The target was an HPr domain-containing protein from Paenibacillus, possibly a single domain of it, and the binder was an antibody Fv. All structures and effects on binding here were a prediction model's estimates, not measurements.

Target sequence: MKALKITMQTDGFPVLFAKQLSQAAAAYTSEIRIIWEERNIISDVKSILGLMALEVKKGTVLTLTFDGSDEEQAMELEKLFE

Starting design: VH: QVQLQESGPGLVKPSETLSLTCTVSGGSISSSDFAWGWIRQPPGKGLEWIGSILYGEFTYYNPSLKSRVTISVDTSKNQFSLKMNSMTAADTAVYYCARRVALELNPEVDLYLLVLAYWGQGTLVTVSS VL: QSALTQPPSVSGAPGQRVAISCTGSSANIGADNSVHWYQQLPRTAPKLLIYGNSKRPSGVPDRFSGSQSGTSASLVITGLQPEDEADYFCQSFDVSLGAKVFGTGTKVTVL

Here is the predicted structure of the unmutated complex.
């Protein structure tokens, strides 16, 4: 398993970003999750509905986790949060 | 059936460091639900969150205790640990380790909560001269 | 003082309904932070009873229910049983303290 922190550049996940991120994540076999530690909320990055249900604010720090055979490659998804 | 067992000294002298270990059995501490916590309860009183560790790397501490607390993981021993410096009589309590579990919050949008679902039996730590 | 306040005790006869309040603030329950409830039987570890305001984990009877409104939460026990005599704690996250916080605790006595 691999994990890293990301900082939200937007309030929430707008539908176009959620679609872009979930589709990019779907290319990997690894489980890919977002964890909002303060709220104890976990969302599946491959679920557009799960992403859009997060009501994070700009500047919120979230944890991405990657668990699977291609977890190292899946960490490239971090670039979408720049 | 994952089980948690706290171990460590039952008596600590004032100003010394408490060192507690939680041994995980019936499962791997390296699993995808690698989220653990420490909580304490003074005798006859309420519960206080000490801190949590997420995936063996990201620690979150109660700010009231942060300056003197360290939580760490030893995957080779299937254990996680609590160290607390500068113990005082006010730190006398039962100390619990706990496993955080992802539980379903809203199935329609694939949301889950990390909740302190499984607790060890607890170990009493007394701070006395 | 405590971020989450509960009555020190409540009591009821077997079969009755009791309710336990958990009073918070805009910094915790009012900040849309979930409330969890724990049952602690005498000299045992706490057991998760309710999570996410109102959800019951597997094995918890449906006579236990939780709710949240505004800055407060409530745990209701219907059909009170002798084995329900325990301490009950609410739990949430407080953004001002930056910490997970537990309520002051409520002792339920079955008469």
């Amino acid at each position: 398993m691999k994990a890293l922190k990301i900082t939200m550049q937007t309030d929430g996940f707008p539908v176009l970003f959620a679609k872009q991120l979930s589709q990019a994540a779907a290319a990997y076999t690894s489980e890919i999750r977002i964890i909002w530690e303060e709220r104890n909320i976990i969302s599946d990055v491959k679920s557009i509905l799960g992403l859009m249900a997060l009501e994070v604010k700009k500047g919120t720090v979230l944890t991405l986790t990657f668990d699977g055979s291609d977890e190292e490659q899946a960490m490239e998804l971090e670039k979408l949060f720049e | 059936q994952v089980q948690l067992q706290e171990s460590g000294p039952g008596l600590v002298k004032p100003s010394e460091t408490l060192s507690l270990t939680c041994t995980v059995s019936g499962g791997s501490i390296s699993s995808s639900d690698f989220a653990w916590g420490w909580i304490r309860q003074p005798p006859g009183k309420g519960l206080e969150w000490i801190g949590s560790i997420l995936y063996g790397e990201f620690t979150y501490y109660n700010p009231s205790l942060k300056s003197r607390v360290t939580i760490s993981v030893d995957t080779s021993k299937n254990q996680f640990s609590l160290k607390m410096n500068s113990m005082t009589a006010a730190d006398t309590a039962v100390y619990y380790c706990a496993r955080r579990v992802a539980l379903e919050l809203n199935p329609e949008v694939d949301l889950y909560l990390l909740v302190l679902a499984y607790w060890g039996q607890g170990t009493l730590v007394t701070v006395s001269s | 003082q405590s971020a989450l306040t509960q009555p020190p005790s409540v009591s009821g006869a077997p079969g009755q309904r009791v309710a336990i309040s958990c009073t918070g603030s805009s910094a915790n329950i009012g900040a849309d932070n979930s409330v969890h409830w724990y049952q602690q039987l005498p000299r045992t570890a706490p057991k998760l009873l309710i999570y996410g305001n109102s959800k019951r984990p597997s094995g918890v009877p449906d006579r236990f229910s939780g709710s949240q409104s505004g800055t407060s939460a409530s745990l209701v026990i219907t059909g009170l049983q002798p084995e329900d005599e325990a301490d009950y704690f609410c739990q949430s996250f407080d953004v001002s303290l930056g910490a997970k916080v537990f309520g002051t605790g409520t002792k339920v006595t079955v008469l």

Residues were numbered sequentially along each chain. Heavy-chain CDR-H3 lay along the target strand that begins at Asn40, pairing backbones with Asn40 and Ile42 and reaching the helix bearing Leu49, Gly50 and Ala53. CDR-H2 covered the target's sheet around Ala3, Ile35 and Thr63. Heavy-chain Arg100 and light-chain Lys100 formed salt bridges with target Glu37, while light-chain CDR-L1 met target Arg39.

## Round 1

Heavy-chain leucine 113, which rested against target Asn40 and Ile41, was changed to arginine. Predicted binding was reduced, tentatively. The arginine could not be placed with confidence, so any explanation was uncertain, but a long, charged side chain may have been a poor match for Ile41.

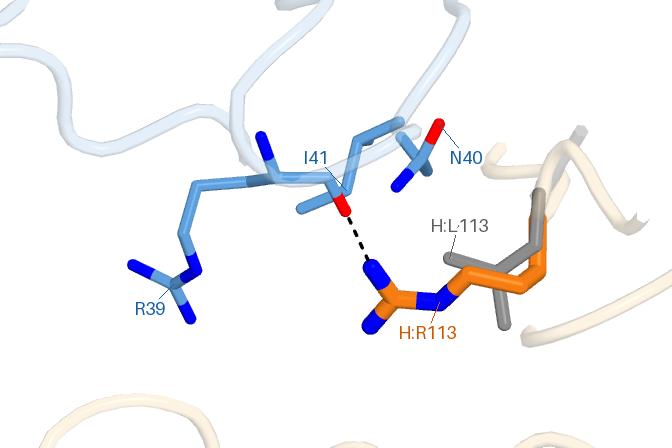
Heavy-chain leucine 113 to arginine near target Arg39, Asn40 and Ile41, with the old side chain gray, the new one orange and target residues blue. These views use one predicted model apiece and draw its polar contacts as dashes; the text counts only contacts that most of the models share.

## Round 2

The edit was light-chain lysine 100 to asparagine, replacing a salt bridge to target Glu37 and a hydrogen bond to Asn40. Per the model, this probably left recognition intact. Asparagine only grazed target Asn40, so the lysine's bonds appeared dispensable here. The working design kept lysine.

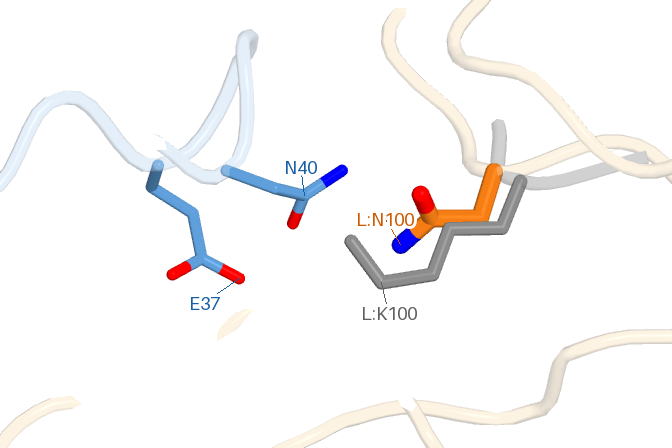
Light-chain lysine 100 to asparagine, with target Glu37 and Asn40.

## Round 3

Heavy-chain serine 32 to glycine altered a CDR-H1 residue that brushed target Met1 and Asp67. In silico, affinity improved, and this became the working design. Glycine still skimmed target Met1. Heavy-chain Tyr55 gained packing on target Glu37 and heavy-chain Tyr112 on target Ile42, while light-chain Asn33 lost its hydrogen bond to target Arg39. Glycine's flexibility may have let the loops settle differently.

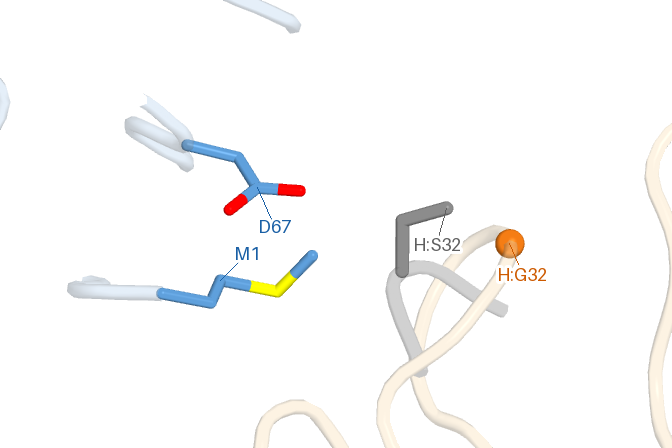
Heavy-chain serine 32 to glycine, with target Met1 and Asp67.

## Round 4

Light-chain phenylalanine 93, by then in faint contact with target Glu38, became tyrosine. Swapped into the working design, the edit impaired predicted binding. Tyrosine packed against target Glu38, heavy-chain Asp33 gained a salt bridge to target Arg33, and heavy-chain Leu54 settled on target Ile35 and Thr63. However, heavy-chain Tyr55 lost target Glu37 and heavy-chain Tyr112 lost its packing on target Ile42, which perhaps outweighed those gains.

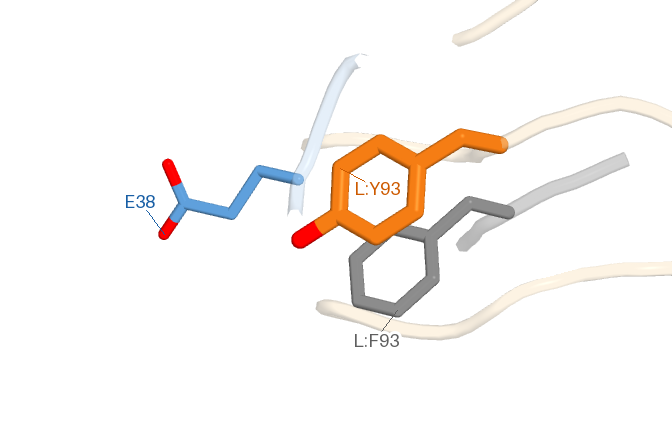
Light-chain phenylalanine 93 to tyrosine, with target Glu38.

## Round 5

Heavy-chain leucine 114 to isoleucine was paired with light-chain phenylalanine 93 to valine. The leucine packed on target Asn40 and Ile42 and shared a backbone hydrogen bond with Asn40; the phenylalanine grazed target Glu38. The pair tended to worsen modelled binding. Isoleucine kept the leucine's contacts and valine met target Arg39, but heavy-chain Tyr55 lost target Glu37 and Thr63. Neither edit could be blamed individually.

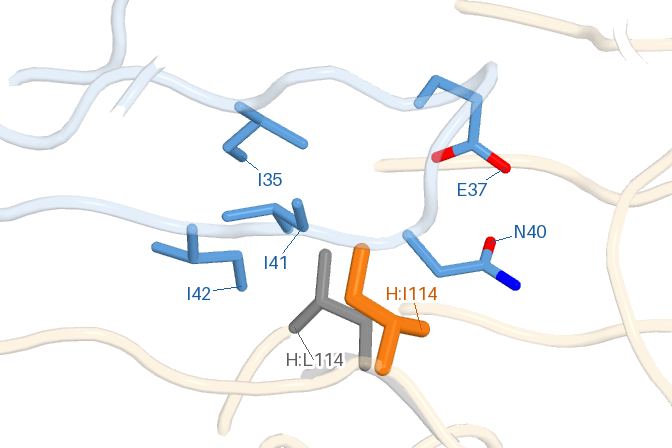
Heavy-chain leucine 114 to isoleucine, with target Asn40, Ile41 and Ile42.

## Round 6

Light-chain aspartate 32, salt-bridged to target Arg39, was changed to histidine. The predicted outcome for binding was a decline. Histidine hardly reached the arginine, and losing the complementary negative charge was the likely cost.

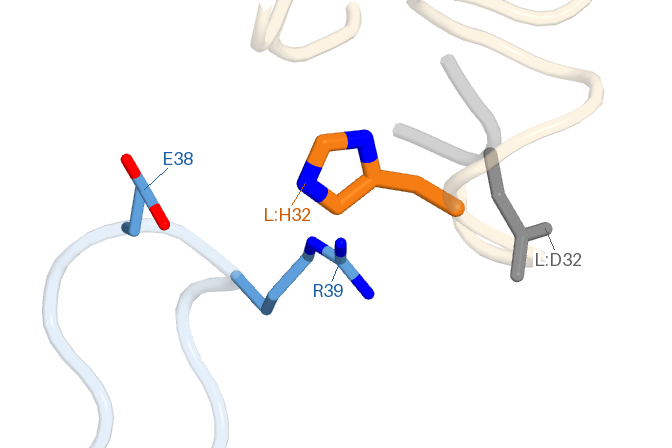
Light-chain aspartate 32 to histidine, with target Glu38 and Arg39.

## Round 7

Heavy-chain aspartate 110 to tyrosine came with heavy-chain leucine 114 to isoleucine. The aspartate hydrogen-bonded to target Ser47, and the leucine lay on target Asn40 and Ile42. Computed binding was tentatively lower. Tyrosine packed on target Asp44 and Ser47 and bonded through its backbone to Ser43, while isoleucine preserved the leucine's contacts. Heavy-chain Val109 left target Ala53, possibly displaced by the ring, though the edits were not separated.

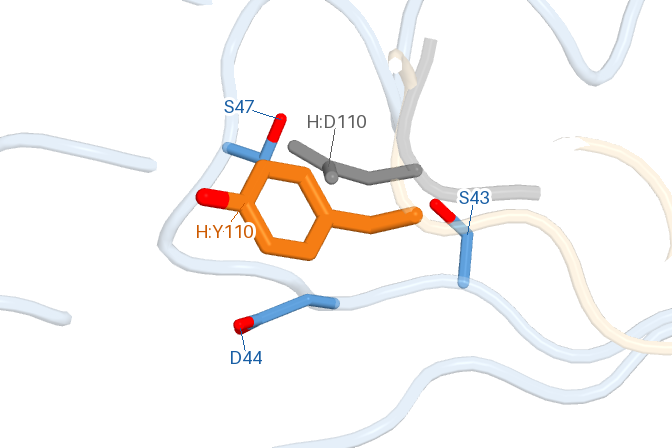
Heavy-chain aspartate 110 to tyrosine, with target Ser43, Asp44 and Ser47.

## Round 8

The edits were heavy-chain phenylalanine 34 to glutamate and phenylalanine 58 to leucine. The first ring touched target Met1; the second spanned target Ala3, Leu4, Lys5 and Thr63. Per the model, recognition was probably severely impaired. Glutamate found no stable partner and leucine only brushed target Thr63. Losing both aromatic surfaces plausibly loosened the hold on this side of the target.

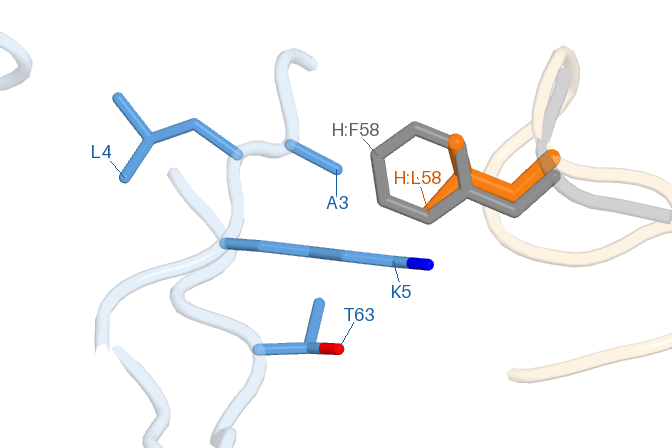
Heavy-chain phenylalanine 58 to leucine, with target Ala3, Leu4, Lys5 and Thr63.

## Round 9

Heavy-chain tyrosine 60 to phenylalanine was combined with light-chain asparagine 33 to serine. The tyrosine hydrogen-bonded to target Lys5, and the asparagine skimmed target Glu38 and Arg39. In silico, affinity declined relative to the working design. Phenylalanine packed on target Glu37, and serine stayed at the edge of Arg39. The missing tyrosine hydroxyl was a possible cause, unconfirmed with both edits present.

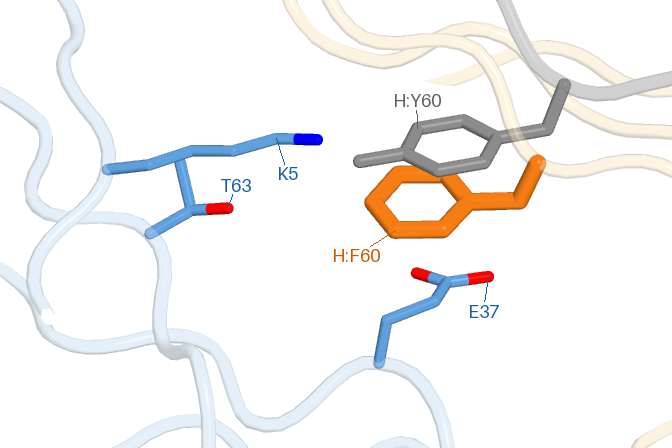
Heavy-chain tyrosine 60 to phenylalanine, with target Lys5, Glu37 and Thr63.

## Round 10

Heavy-chain phenylalanine 58 to leucine was tried alone, again replacing the ring over target Ala3, Leu4, Lys5 and Thr63. The swap impaired predicted binding. Leucine merely grazed target Lys5, suggesting that this patch needed a broad, flat side chain. The steeper fall in round 8 implied an added cost from heavy-chain Glu34.

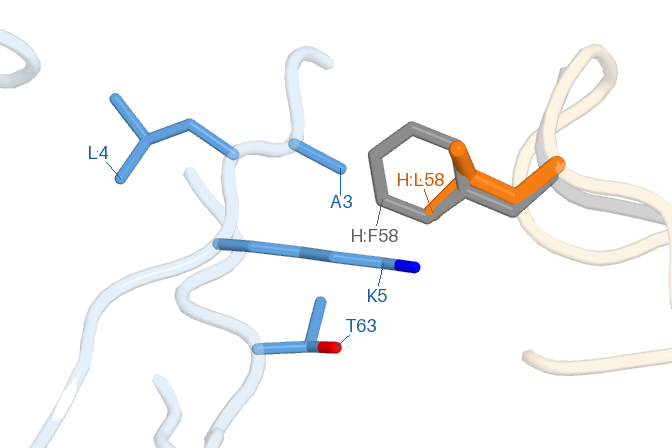
Heavy-chain phenylalanine 58 to leucine, with target Ala3, Leu4, Lys5 and Thr63.

## Round 11

Heavy-chain leucine 111, which sat against target Ala53, became phenylalanine. This tended to worsen modelled binding greatly. The ring touched target Ile41, Ser43, Gly50, Ala53 and Leu54, but heavy-chain Val109 lost its backbone hydrogen bond to target Gly50. The extra bulk probably pushed the loop out of position despite the wider contact.

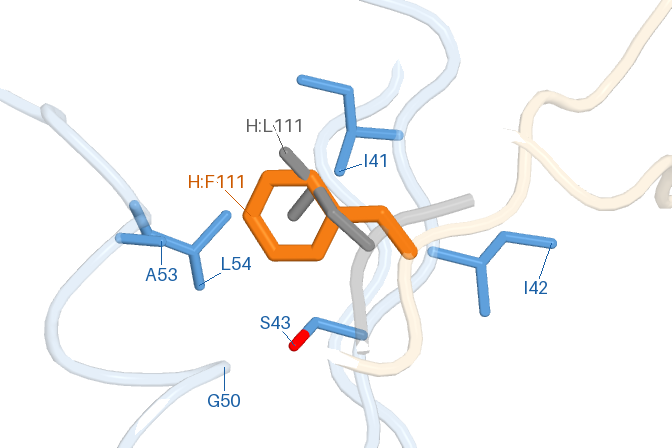
Heavy-chain leucine 111 to phenylalanine, with target Ile41, Ser43, Gly50, Ala53 and Leu54.

## Round 12

Heavy-chain tyrosine 55 to alanine accompanied light-chain phenylalanine 93 to tyrosine. Tyr55 covered target Met1, Ala3, Ile35, Thr63 and Thr65, and also packed on and hydrogen-bonded to Glu37; Phe93 grazed target Glu38. The predicted outcome was an improvement, and both edits entered the working design.

Alanine only skimmed target Met1, Ala3 and Thr65, while the new tyrosine packed on Glu38. As in round 4, heavy-chain Asp33 paired with target Arg33, and heavy-chain Leu54 covered target Ile35 and Thr63. Since light-chain Tyr93 alone had fared worse, removing the heavy-chain ring may have let this arrangement fit better. Alanine was never tested alone.

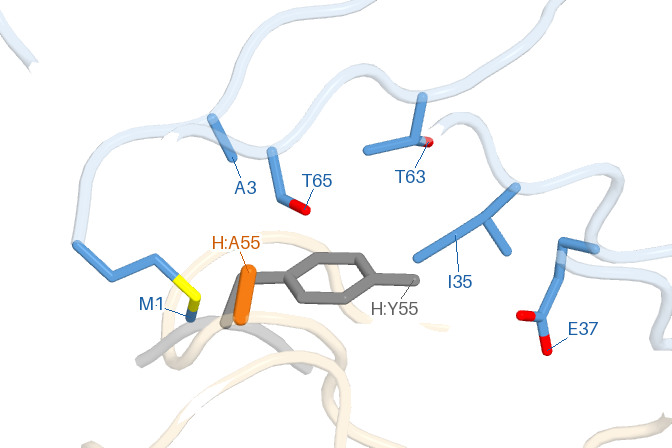
Heavy-chain tyrosine 55 to alanine, with target Met1, Ala3, Ile35, Glu37, Thr63 and Thr65.

## Round 13

Heavy-chain glutamate 57 to leucine was made with heavy-chain phenylalanine 58 to leucine. The glutamate brushed target Ala3, and the ring lay across target Ala3, Leu4, Lys5 and Thr63. Predicted binding fell, tentatively. Leu57 stayed marginal, Leu58 held only target Ala3 and Thr63, and light-chain Lys100 lost its salt bridge to target Glu37. The reduced coverage echoed round 10.

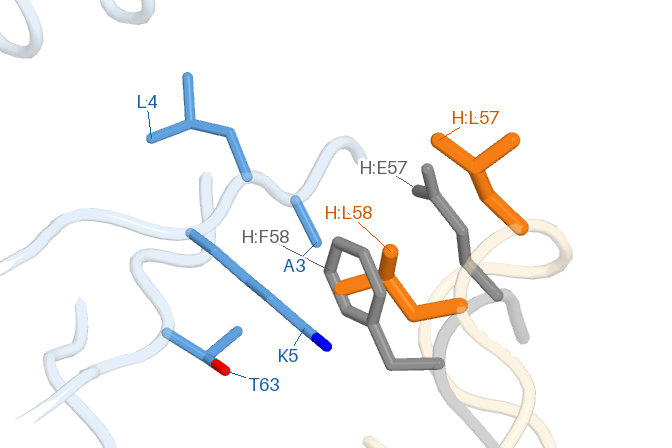
Heavy-chain glutamate 57 to leucine and phenylalanine 58 to leucine, with target Ala3, Leu4, Lys5 and Thr63.

## Round 14

The edits were heavy-chain serine 31 to phenylalanine and leucine 114 to valine. The serine grazed target Asp67, while the leucine held target Asn40 and Ile42. The model indicated that recognition probably suffered badly. Phenylalanine made no lasting contact, valine kept the leucine's contacts, and heavy-chain Arg100 lost a hydrogen bond to target Asn40. These changes did not explain so large a drop.

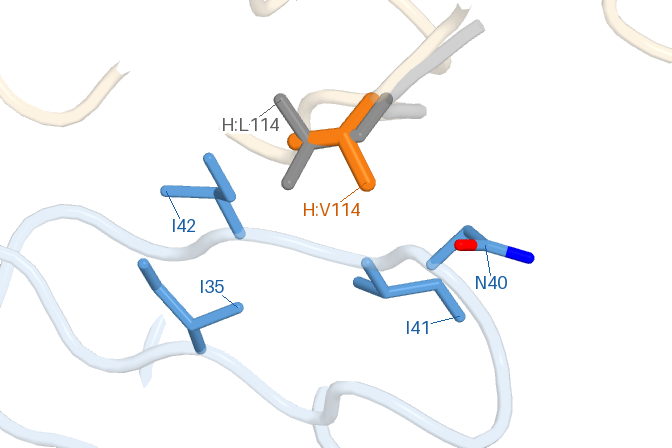
Heavy-chain leucine 114 to valine, with target Ile35, Asn40, Ile41 and Ile42.

## Round 15

Heavy-chain aspartate 110, which packed against and hydrogen-bonded to target Ser47, was changed to glycine. In silico, affinity improved greatly, and the edit joined the working design. Glycine formed a backbone-to-backbone hydrogen bond with target Asp44. The backbone of heavy-chain Val109 took over the bond to target Ser47, though that valine left Ala53, and heavy-chain Leu111 gained target Ser43.

Removing the side chain probably let the loop lie closer to the target strand. Relief of repulsion from target Asp44 may also have helped, although the uncharged tyrosine had brought no gain in round 7's pair.

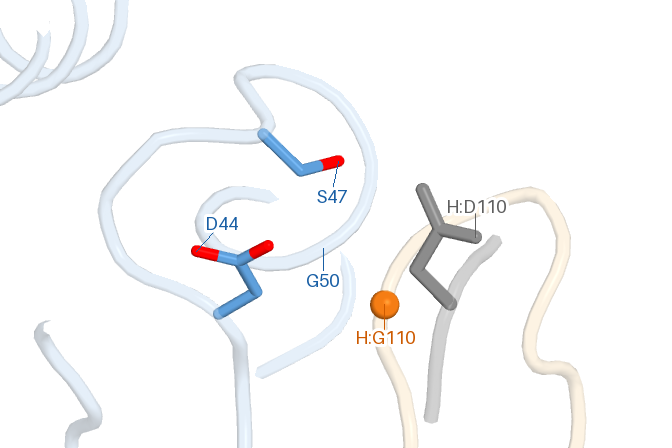
Heavy-chain aspartate 110 to glycine, with target Asp44, Ser47 and Gly50.

## Round 16

Heavy-chain serine 52 to glutamate came with heavy-chain alanine 102 to glycine. The serine lightly touched target Glu37, and the alanine target Arg33 and Ile42. Swapped in together, they sharply impaired predicted binding. Neither new residue kept a stable contact, and heavy-chain Phe34 lost target Met1. Charge repulsion near target Glu37 or a slacker CDR-H3 could have been responsible.

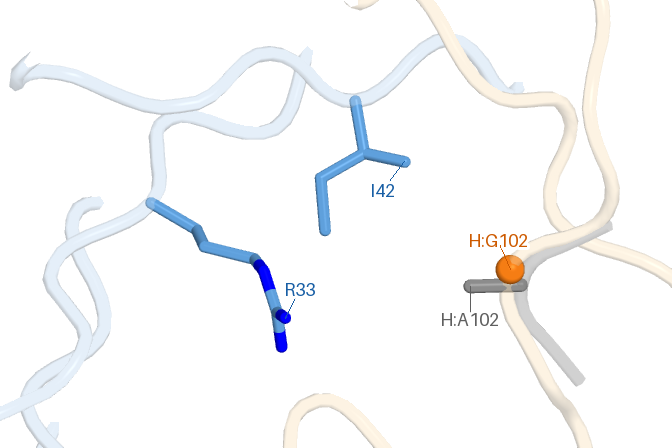
Heavy-chain alanine 102 to glycine, with target Arg33 and Ile42.

## Round 17

Heavy-chain leucine 54, seated on target Ile35 and Thr63, became phenylalanine. The edit tended to worsen modelled binding. The ring kept those contacts and added target Thr65, but light-chain Lys100 lost a hydrogen bond to the backbone of target Glu37. The larger side chain may have shifted the fit.

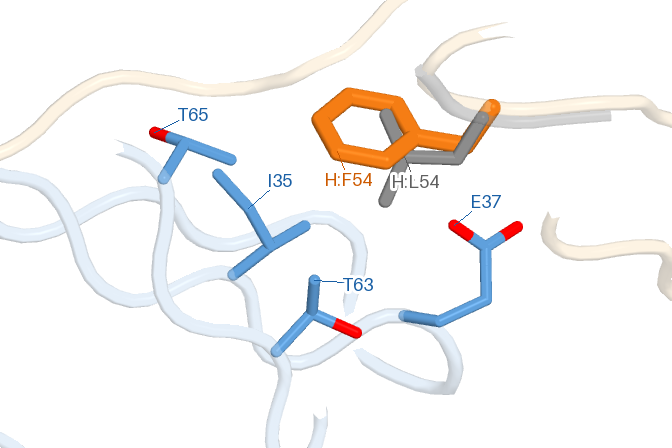
Heavy-chain leucine 54 to phenylalanine, with target Ile35, Glu37, Thr63 and Thr65.

## The final design and its target

The best design came from round 15. It carried heavy-chain serine 32 to glycine, tyrosine 55 to alanine and aspartate 110 to glycine, plus light-chain phenylalanine 93 to tyrosine. Its interface was confidently modelled, and its predicted binding was far better than the starting design's.

Final design: VH: QVQLQESGPGLVKPSETLSLTCTVSGGSISSGDFAWGWIRQPPGKGLEWIGSILAGEFTYYNPSLKSRVTISVDTSKNQFSLKMNSMTAADTAVYYCARRVALELNPEVGLYLLVLAYWGQGTLVTVSS VL: QSALTQPPSVSGAPGQRVAISCTGSSANIGADNSVHWYQQLPRTAPKLLIYGNSKRPSGVPDRFSGSQSGTSASLVITGLQPEDEADYFCQSYDVSLGAKVFGTGTKVTVL

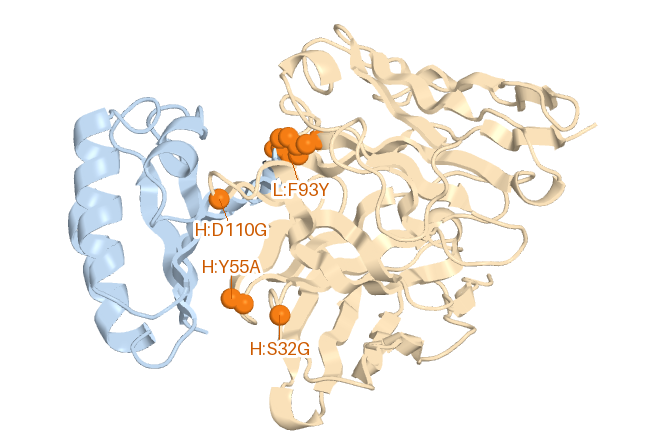
The final complex, with the target pale blue, the binder pale orange and side chains that differ from the start as orange spheres.

The predictions favored a CDR-H3 that bonded backbone to backbone with target Asn40, Ile42, Asp44 and Gly50, with glycine at heavy-chain 110 and leucine at 111 and 113. Leucine at heavy-chain 114 was retained, though its replacements were tested only in pairs. Over the target's sheet, they favored an aromatic ring at heavy-chain 58, leucine at 54 and probably phenylalanine at 34. Glycine suited heavy-chain 32, and alanine at heavy-chain 55 worked together with light-chain Tyr93.

Aspartate at light-chain 32 was preferred to histidine beside target Arg39. Heavy-chain Asp33 and Arg100 complemented target Arg33 and Glu37, but neither was varied, and light-chain 100 tolerated asparagine. The predictions argued against arginine at heavy-chain 113, a smaller side chain at 58 and, less certainly, glutamate at 34 or 52. They also disfavored phenylalanine at heavy-chain 54 and 111, where touching more of the target came with weaker predicted binding.